Q: A tryptophan sits among isoleucines on one helix of the target, with lysines nearby. The target is a peptidase S24/S26A/S26B/S26C domain-containing protein from Desulfobacterales, possibly just one domain of it, and the design is a 78-residue minibinder.

Target sequence: MKTIKNKTFPKAIIKIWQTIEKKVCLKIEGHSMRPYMQKGDRVELWITQTNAHQFKTGDIIAFLQDEMIIVHRFIKKKKVANKWKICQRGDHLRGFRWIDADQVIGIATAIHRSGKRIDLRLPNHILCNRFLGYLGWLWVFCLERFY

Starting binder: MSEVERLEERLKRLIRRVRVGSEEGIKEAKRLAARFYDAIEEANGGLGVFTAEQLQLFLEVVRKIEEAERILRERAAQ

The two are predicted to dock like this:
């Protein structure tokens, strides 16, 4: 699970961030997004009010769980009882989870590693993340069908 | 006058004049509020710690932006 350990964020602060569309940079402390994101990387997030239609398979999203910000890969979405649900997983994790779209607070735009900024909006990174997203999609499809 | 104080004054003036239903006015308010937030963090050694006065200003900004966005959505739906 890629969270910032021992740090929780008050809902009032998250609401301010989403409203003003603040860029936030968080240190990656876990291993769930290996090899694409490594422990010690800092992920640059665009915190905004989101909706399910914004996301494409492979995007790296930030969501709230237990007042912690988790950064995982978006796989797919579905509409259940007029509410959007988001399927997401960490690249290194064997499983996946469905979350409410309302839990999503933003999207990753860059990674800072070894003093260098890796811009995720550049074409090669877009293609790489799309590919990793489709691999994750296939993995989830297999899990849903056979487990 | 510090950068924080300058941005605070400018933001207070801007939110009194946020145009109802104007996408550009909303974007300008968001951008200025984000700059204000960043300036506070810089002044506090990277920490997002606010005085009560600063927090109240952010909450007012949130209310104003949400109202403006609501009005824009209602007009777009007509």

How do they fit together?

A: All structures and binding effects here are model predictions, so experiments might show something different. The binder's second and third helices cover the target's Ile16, Trp17, Thr19 and Ile20, while a loop reaches its Ile13. Around this mostly nonpolar patch, the target's Lys15, Glu21 and Lys22 form salt bridges with the binder. Each mutant is compared with the baseline, meaning the best design so far.

Q: What does arginine in place of the binder's Glu24 do?

A: Predicted binding is essentially unchanged, and glutamate stays. Neither side chain makes lasting contact with the target from this spot on helix 2, which probably explains why reversing the charge matters so little.

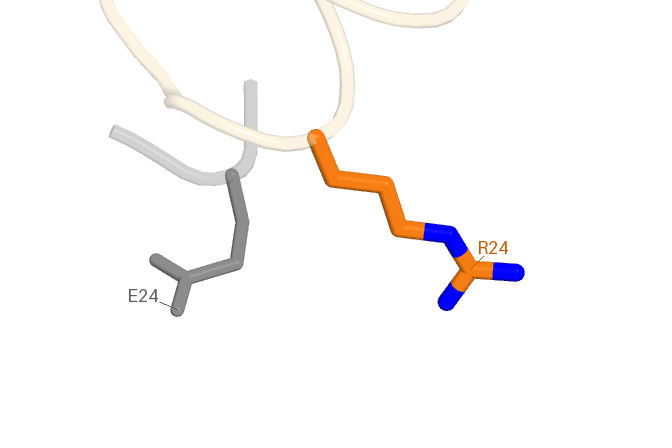
Arginine in place of Glu24, with the old side chain gray and the new one orange; target residues, blue in close-ups, are too distant to appear here. Throughout, dashed lines are the polar contacts of just the one model drawn; some don't hold up in repeat predictions, and the text doesn't count them.

Q: What about aspartate in place of Lys30, histidine in place of Phe58 and glutamine in place of Glu69?

A: That mutant ranks far worse. It has no reliable pose, so only the old contacts offer clues. Binder Lys30 lies against the target's Ile20 and pairs with its Glu21, which aspartate could repel. Histidine is also a more polar partner for target Ile16 than Phe58 is. No single replacement can be blamed.

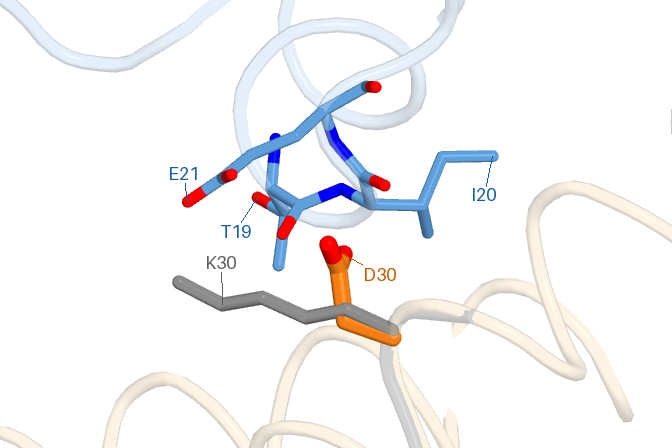
Aspartate in place of Lys30, overlaid on the baseline pose beside target Thr19, Ile20 and Glu21.

Q: And valine in place of Ala34, glutamine in place of Val62 and tyrosine in place of Glu69?

A: Predicted binding is greatly reduced, and the binder's placement becomes uncertain. Ala34 and Glu69 only graze the target, whereas Val62, on helix 3, nestles against its Lys15, Ile16 and Thr19. A longer, polar glutamine may fit poorly there, though its effect is not isolated.

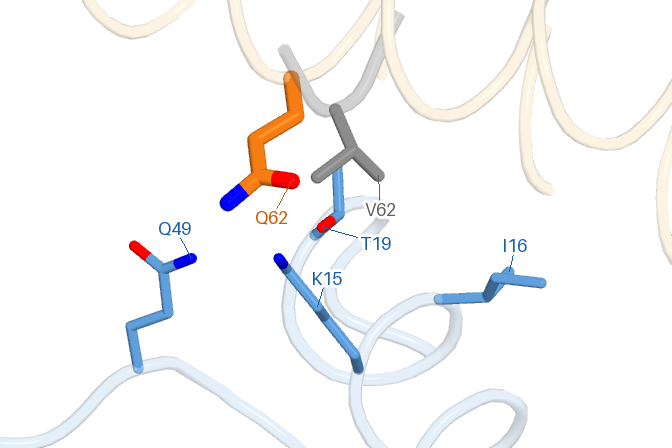
Glutamine in place of Val62, with target Lys15, Ile16, Thr19 and Gln49.

Q: How does the binder fare with tryptophan in place of Lys30, arginine in place of Val62 and glutamine in place of Glu66?

A: It is predicted to bind far more weakly, with no dependable pose. The replacements remove the charges that pair with target Glu21 and Lys15. Arginine also brings bulk and positive charge near that lysine, which may add to the cost.

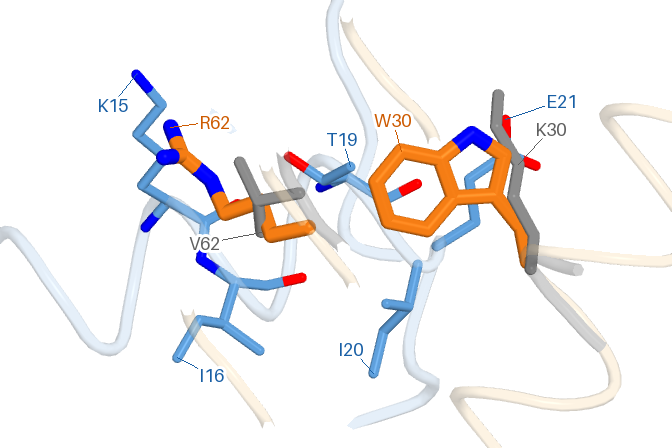
Arginine in place of Val62 and tryptophan in place of Lys30, overlaid on the baseline pose with target Lys15, Ile16, Thr19, Ile20 and Glu21.

Q: What happens with lysine in place of Glu69?

A: Predicted binding stays about the same, so the baseline stands. Both side chains merely brush target Gln49 from helix 3, suggesting that this position lies at the fringe of the interface.

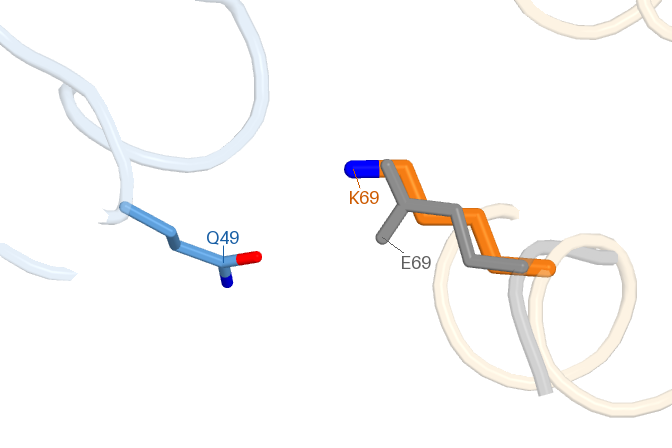
Lysine in place of Glu69, near target Gln49.

Q: What of valine in place of Ala34, tyrosine in place of Phe58 and aspartate in place of Glu66?

A: Together they are predicted to destabilize the complex severely. No trustworthy pose emerges, but even conservative replacements alter geometry. Valine adds bulk near target Ile20, tyrosine adds a hydroxyl to the ring touching target Ile16, and the shorter aspartate may fail to reach target Lys15.

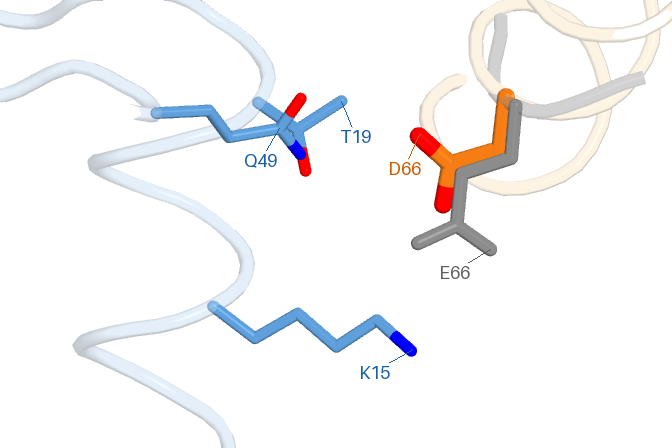
Aspartate in place of Glu66, overlaid on the baseline pose near target Lys15, Thr19 and Gln49.

Q: And glycine in place of Asn44 with lysine in place of Glu69?

A: The mutant ranks about level with the baseline and is not kept. Position 44 has no lasting target contact either way. Lys69 now hydrogen-bonds to target Gln49 and binder Leu47 meets target Trp17, while binder Tyr37 leaves target Ile16. New contacts need not bring a net gain.

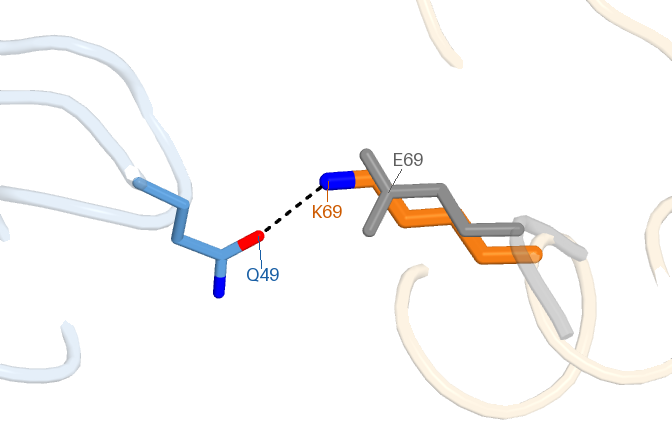
Lysine in place of Glu69, shown with target Gln49.

Q: What does serine in place of Ala68 do?

A: It is expected to hurt. Neither residue holds a contact with the target, so the interface does not explain this. Serine favors helices less than alanine does and might weaken the binder's helix 3.

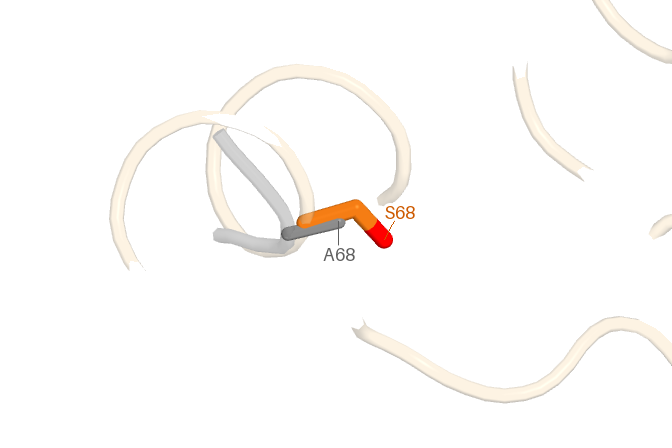
Serine in place of Ala68, with no target residue near enough to show.

Q: How about valine in place of Ala33, arginine in place of Glu41 and valine in place of Leu55?

A: Predicted binding is sharply reduced. Glu41's salt bridge to target Lys22 gives way to two neighboring positive charges, a plausible penalty. Val33 still touches target Ile20, and Val55 only skims the surface. Binder Lys30 also loses target Ile20 and Glu21, and new packing by binder Ala34 and Leu59 apparently cannot compensate.

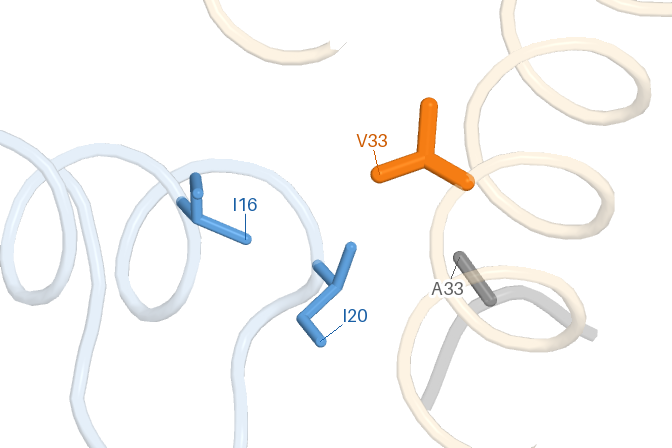
Valine in place of Ala33, beside target Ile16 and Ile20.

Q: What follows from phenylalanine in place of Tyr37 and asparagine in place of Asp38?

A: This mutant ranks worse. Without its hydroxyl, the helix 2 ring keeps the target's Ile16 and Ile20 but loses its Trp17 and Lys22, including the hydrogen bond to the tryptophan. Position 38 trades a salt bridge with target Lys22 for a hydrogen bond. These losses may outweigh binder Leu47's new packing against target Phe9, Trp17 and Val24.

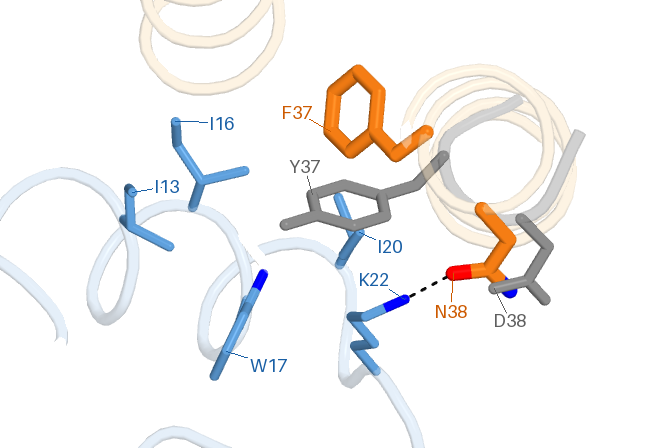
Phenylalanine in place of Tyr37 and asparagine in place of Asp38, with target Ile16, Trp17, Ile20 and Lys22.

Q: And aspartate in place of Glu41?

A: Predicted binding is improved, and this becomes the baseline. The shorter acid switches its salt bridge from target Lys22 to target Lys2, while binder Tyr37 slips off target Ile20. The new pairing may have better geometry, though the contacts alone do not establish why it helps.

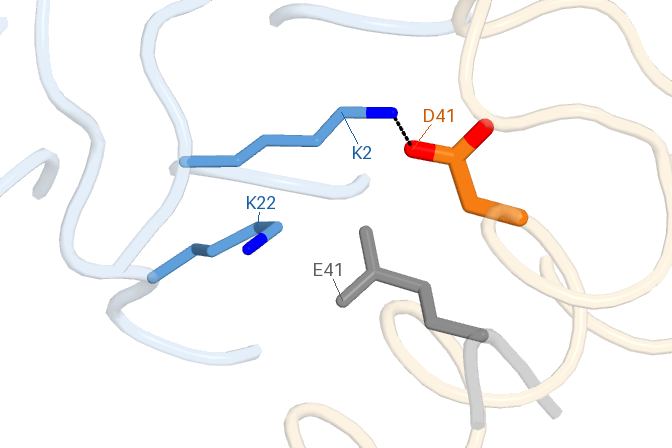
Aspartate in place of Glu41, with target Lys2 and Lys22.

Q: What about glutamate in place of Ala33, phenylalanine in place of Tyr37 and valine in place of Ile65?

A: The combination is expected to hurt badly, and it leaves the pose unresolved. Glutamate could push a charge against target Ile20, the phenylalanine ring lacks the hydroxyl that bonds to target Trp17, and valine has less reach toward target Thr19. Any of these might contribute.

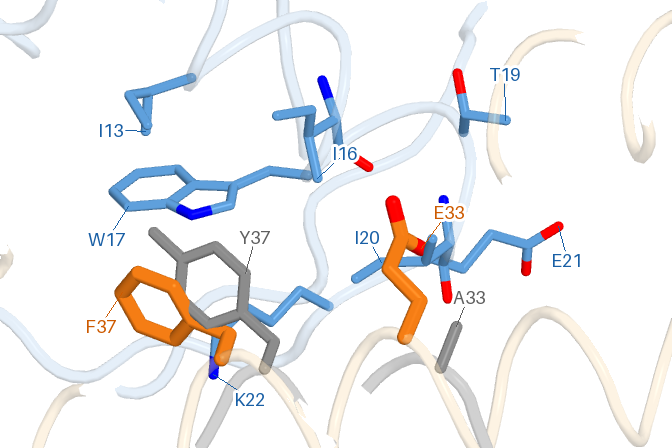
Phenylalanine in place of Tyr37 and glutamate in place of Ala33, overlaid on the baseline pose with target residues including Ile16, Trp17 and Ile20.

Q: How does leucine in place of Val62 fare?

A: It ranks far worse, with no convincing bound arrangement. Here the effect belongs to one replacement. Leucine is nonpolar like valine but longer and differently branched, so the space against target Lys15, Ile16 and Thr19 appears to select for compact shape.

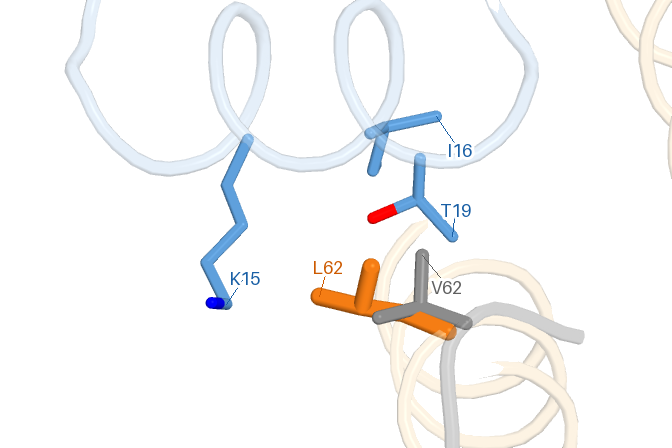
Leucine in place of Val62, beside target Lys15, Ile16 and Thr19.

Q: What comes of asparagine in place of Ala34 and methionine in place of Tyr37?

A: The mutant is predicted to bind more tightly, and both replacements carry forward. Where alanine hardly reaches target Ile20, Asn34 rests against it and hydrogen-bonds to its backbone. Flexible Met37 gives up tyrosine's hydrogen bond but lies along target Trp17, Ile20 and Lys22. The pose shifts too: binder Asp41 pairs with target Lys22, and binder Leu47 gains a backbone hydrogen bond with target Lys7 and contact with target Trp17. The gain may reflect this whole rearrangement.

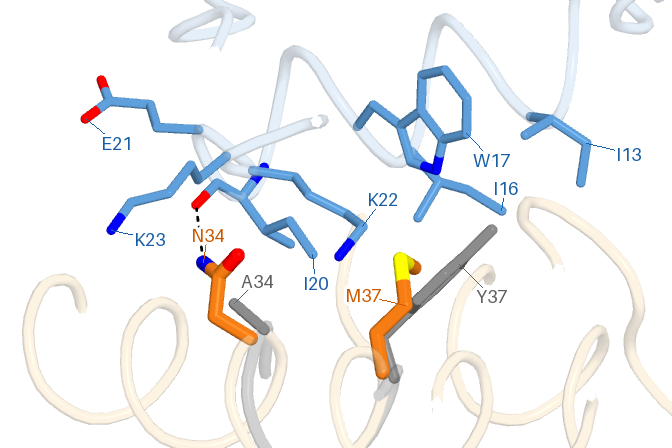
Methionine in place of Tyr37 and asparagine in place of Ala34, with target residues including Trp17, Ile20, Lys22 and Lys23.

Q: And isoleucine in place of Asp41, glutamate in place of Leu47 and leucine in place of Gly48?

A: These are predicted to stabilize the complex, and all join the baseline. In the binder's loop, Gly48 offers almost no contact, but Leu48 settles among the target's Ile4, Asn6, Phe9 and Trp17, with a backbone hydrogen bond to that asparagine. Glu47 gives up the old leucine's contacts, and Ile41 exchanges a salt bridge for packing against target Lys2 and Ile4. Burying more nonpolar surface is a likely benefit, though the credit cannot be divided.

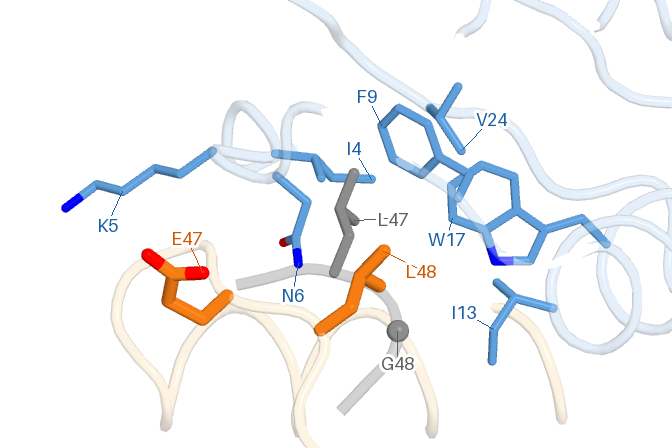
Leucine in place of Gly48 and glutamate in place of Leu47, with target residues including Ile4, Asn6, Phe9 and Trp17.

Q: What do leucine in place of Phe58 and threonine in place of Glu66 do?

A: Predicted binding is roughly unchanged, and neither is retained. Leu58 scarcely reaches target Ile16, and Thr66 loses the salt bridge to target Lys15. Binder Met37 regains target Ile20, which may compensate, or those helix 3 contacts may be dispensable in this baseline.

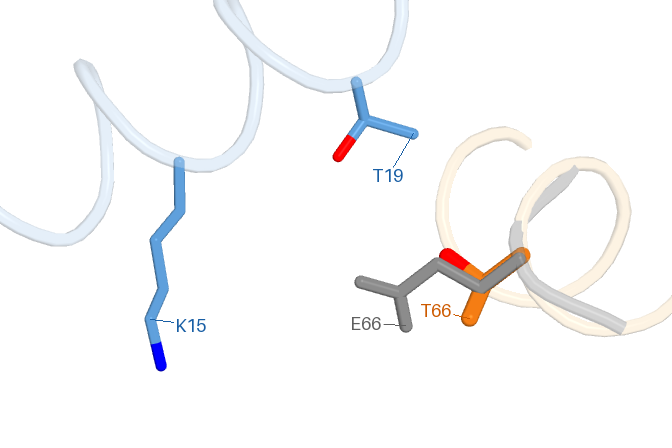
Threonine in place of Glu66, near target Lys15 and Thr19.

Q: How about proline in place of Gly46, glycine in place of Leu48 and glutamine in place of Glu66?

A: Predicted binding is much reduced. Positions 46 and 48 lose hold of the target, and the backbone hydrogen bonds from binder Gly45 and Gly46 to target Lys5 disappear. Proline restricts the backbone and lacks an amide hydrogen, while glycine cannot replace leucine's bulk. The salt bridge to target Lys15 also goes, but the previous mutant tolerates that loss, so the loop is the likelier cause.

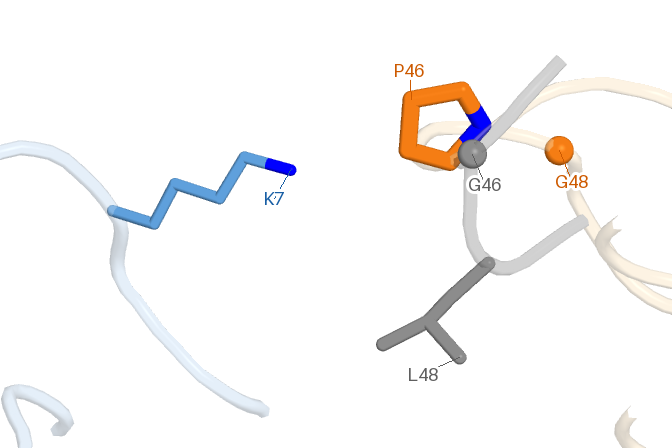
Glycine in place of Leu48 and proline in place of Gly46, with the old binder overlaid on the new pose near target Lys7.

Q: What happens with glutamate in place of Lys30, aspartate in place of Gly45 and threonine in place of Gly46?

A: The mutant is predicted to bind much more weakly and cannot be placed reliably. Glutamate could repel target Glu21, the lysine's former partner. Adding side chains to the glycines might also distort the loop that hydrogen-bonds to target Lys5.

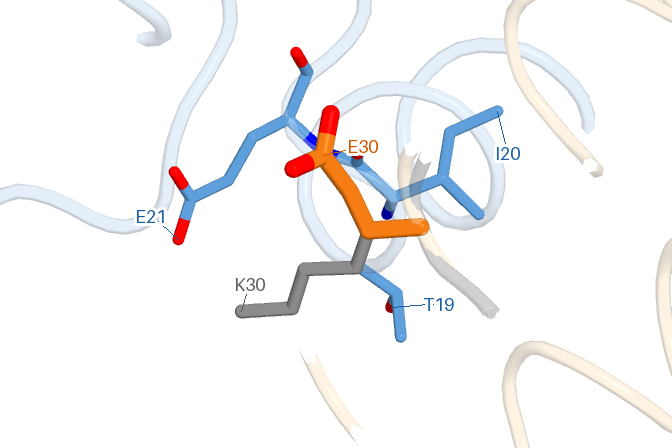
Glutamate in place of Lys30, overlaid on the baseline pose beside target Thr19, Ile20 and Glu21.

Q: Which design ranks best overall?

A: It is the one carrying Asn34, Met37, Ile41, Glu47 and Leu48. It ranks far better than the start, with a confidently predicted interface.

Its sequence: MSEVERLEERLKRLIRRVRVGSEEGIKEAKRLANRFMDAIIEANGGELVFTAEQLQLFLEVVRKIEEAERILRERAAQ

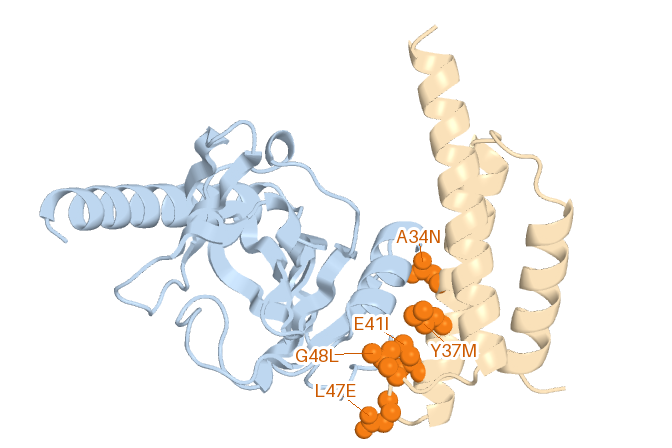
The whole final complex, with the target pale blue, the binder pale orange and side chains that differ from the start as orange spheres.

Q: So what does this target want from a binder?

A: The predictions favor nonpolar cover around the target's Trp17, Phe9 and Ile4, supplied by binder Met37, Ile41 and Leu48. Along the target helix, they favor a compact valine at binder position 62, with Ala33, Phe50, Phe58, Leu59 and Ile65 completing the packing.

The favored design also has hydrogen bonds from binder Asn34 to the backbone of target Ile20 and Lys23, and from binder Gly45 and Gly46 to target Lys5. Binder Lys30 and Asp38 offer opposite charges to target Glu21 and Lys22, while binder Glu66's salt bridge seems more negotiable.

The clearest things to avoid in the binder are leucine at 62 and serine at 68, each predicted to hurt alone. Combined replacements also argue, less directly, against an acid at 30 or 33, a positive charge at 41, long polar side chains at 62, and giving up the loop's Gly45, Gly46 or Leu48.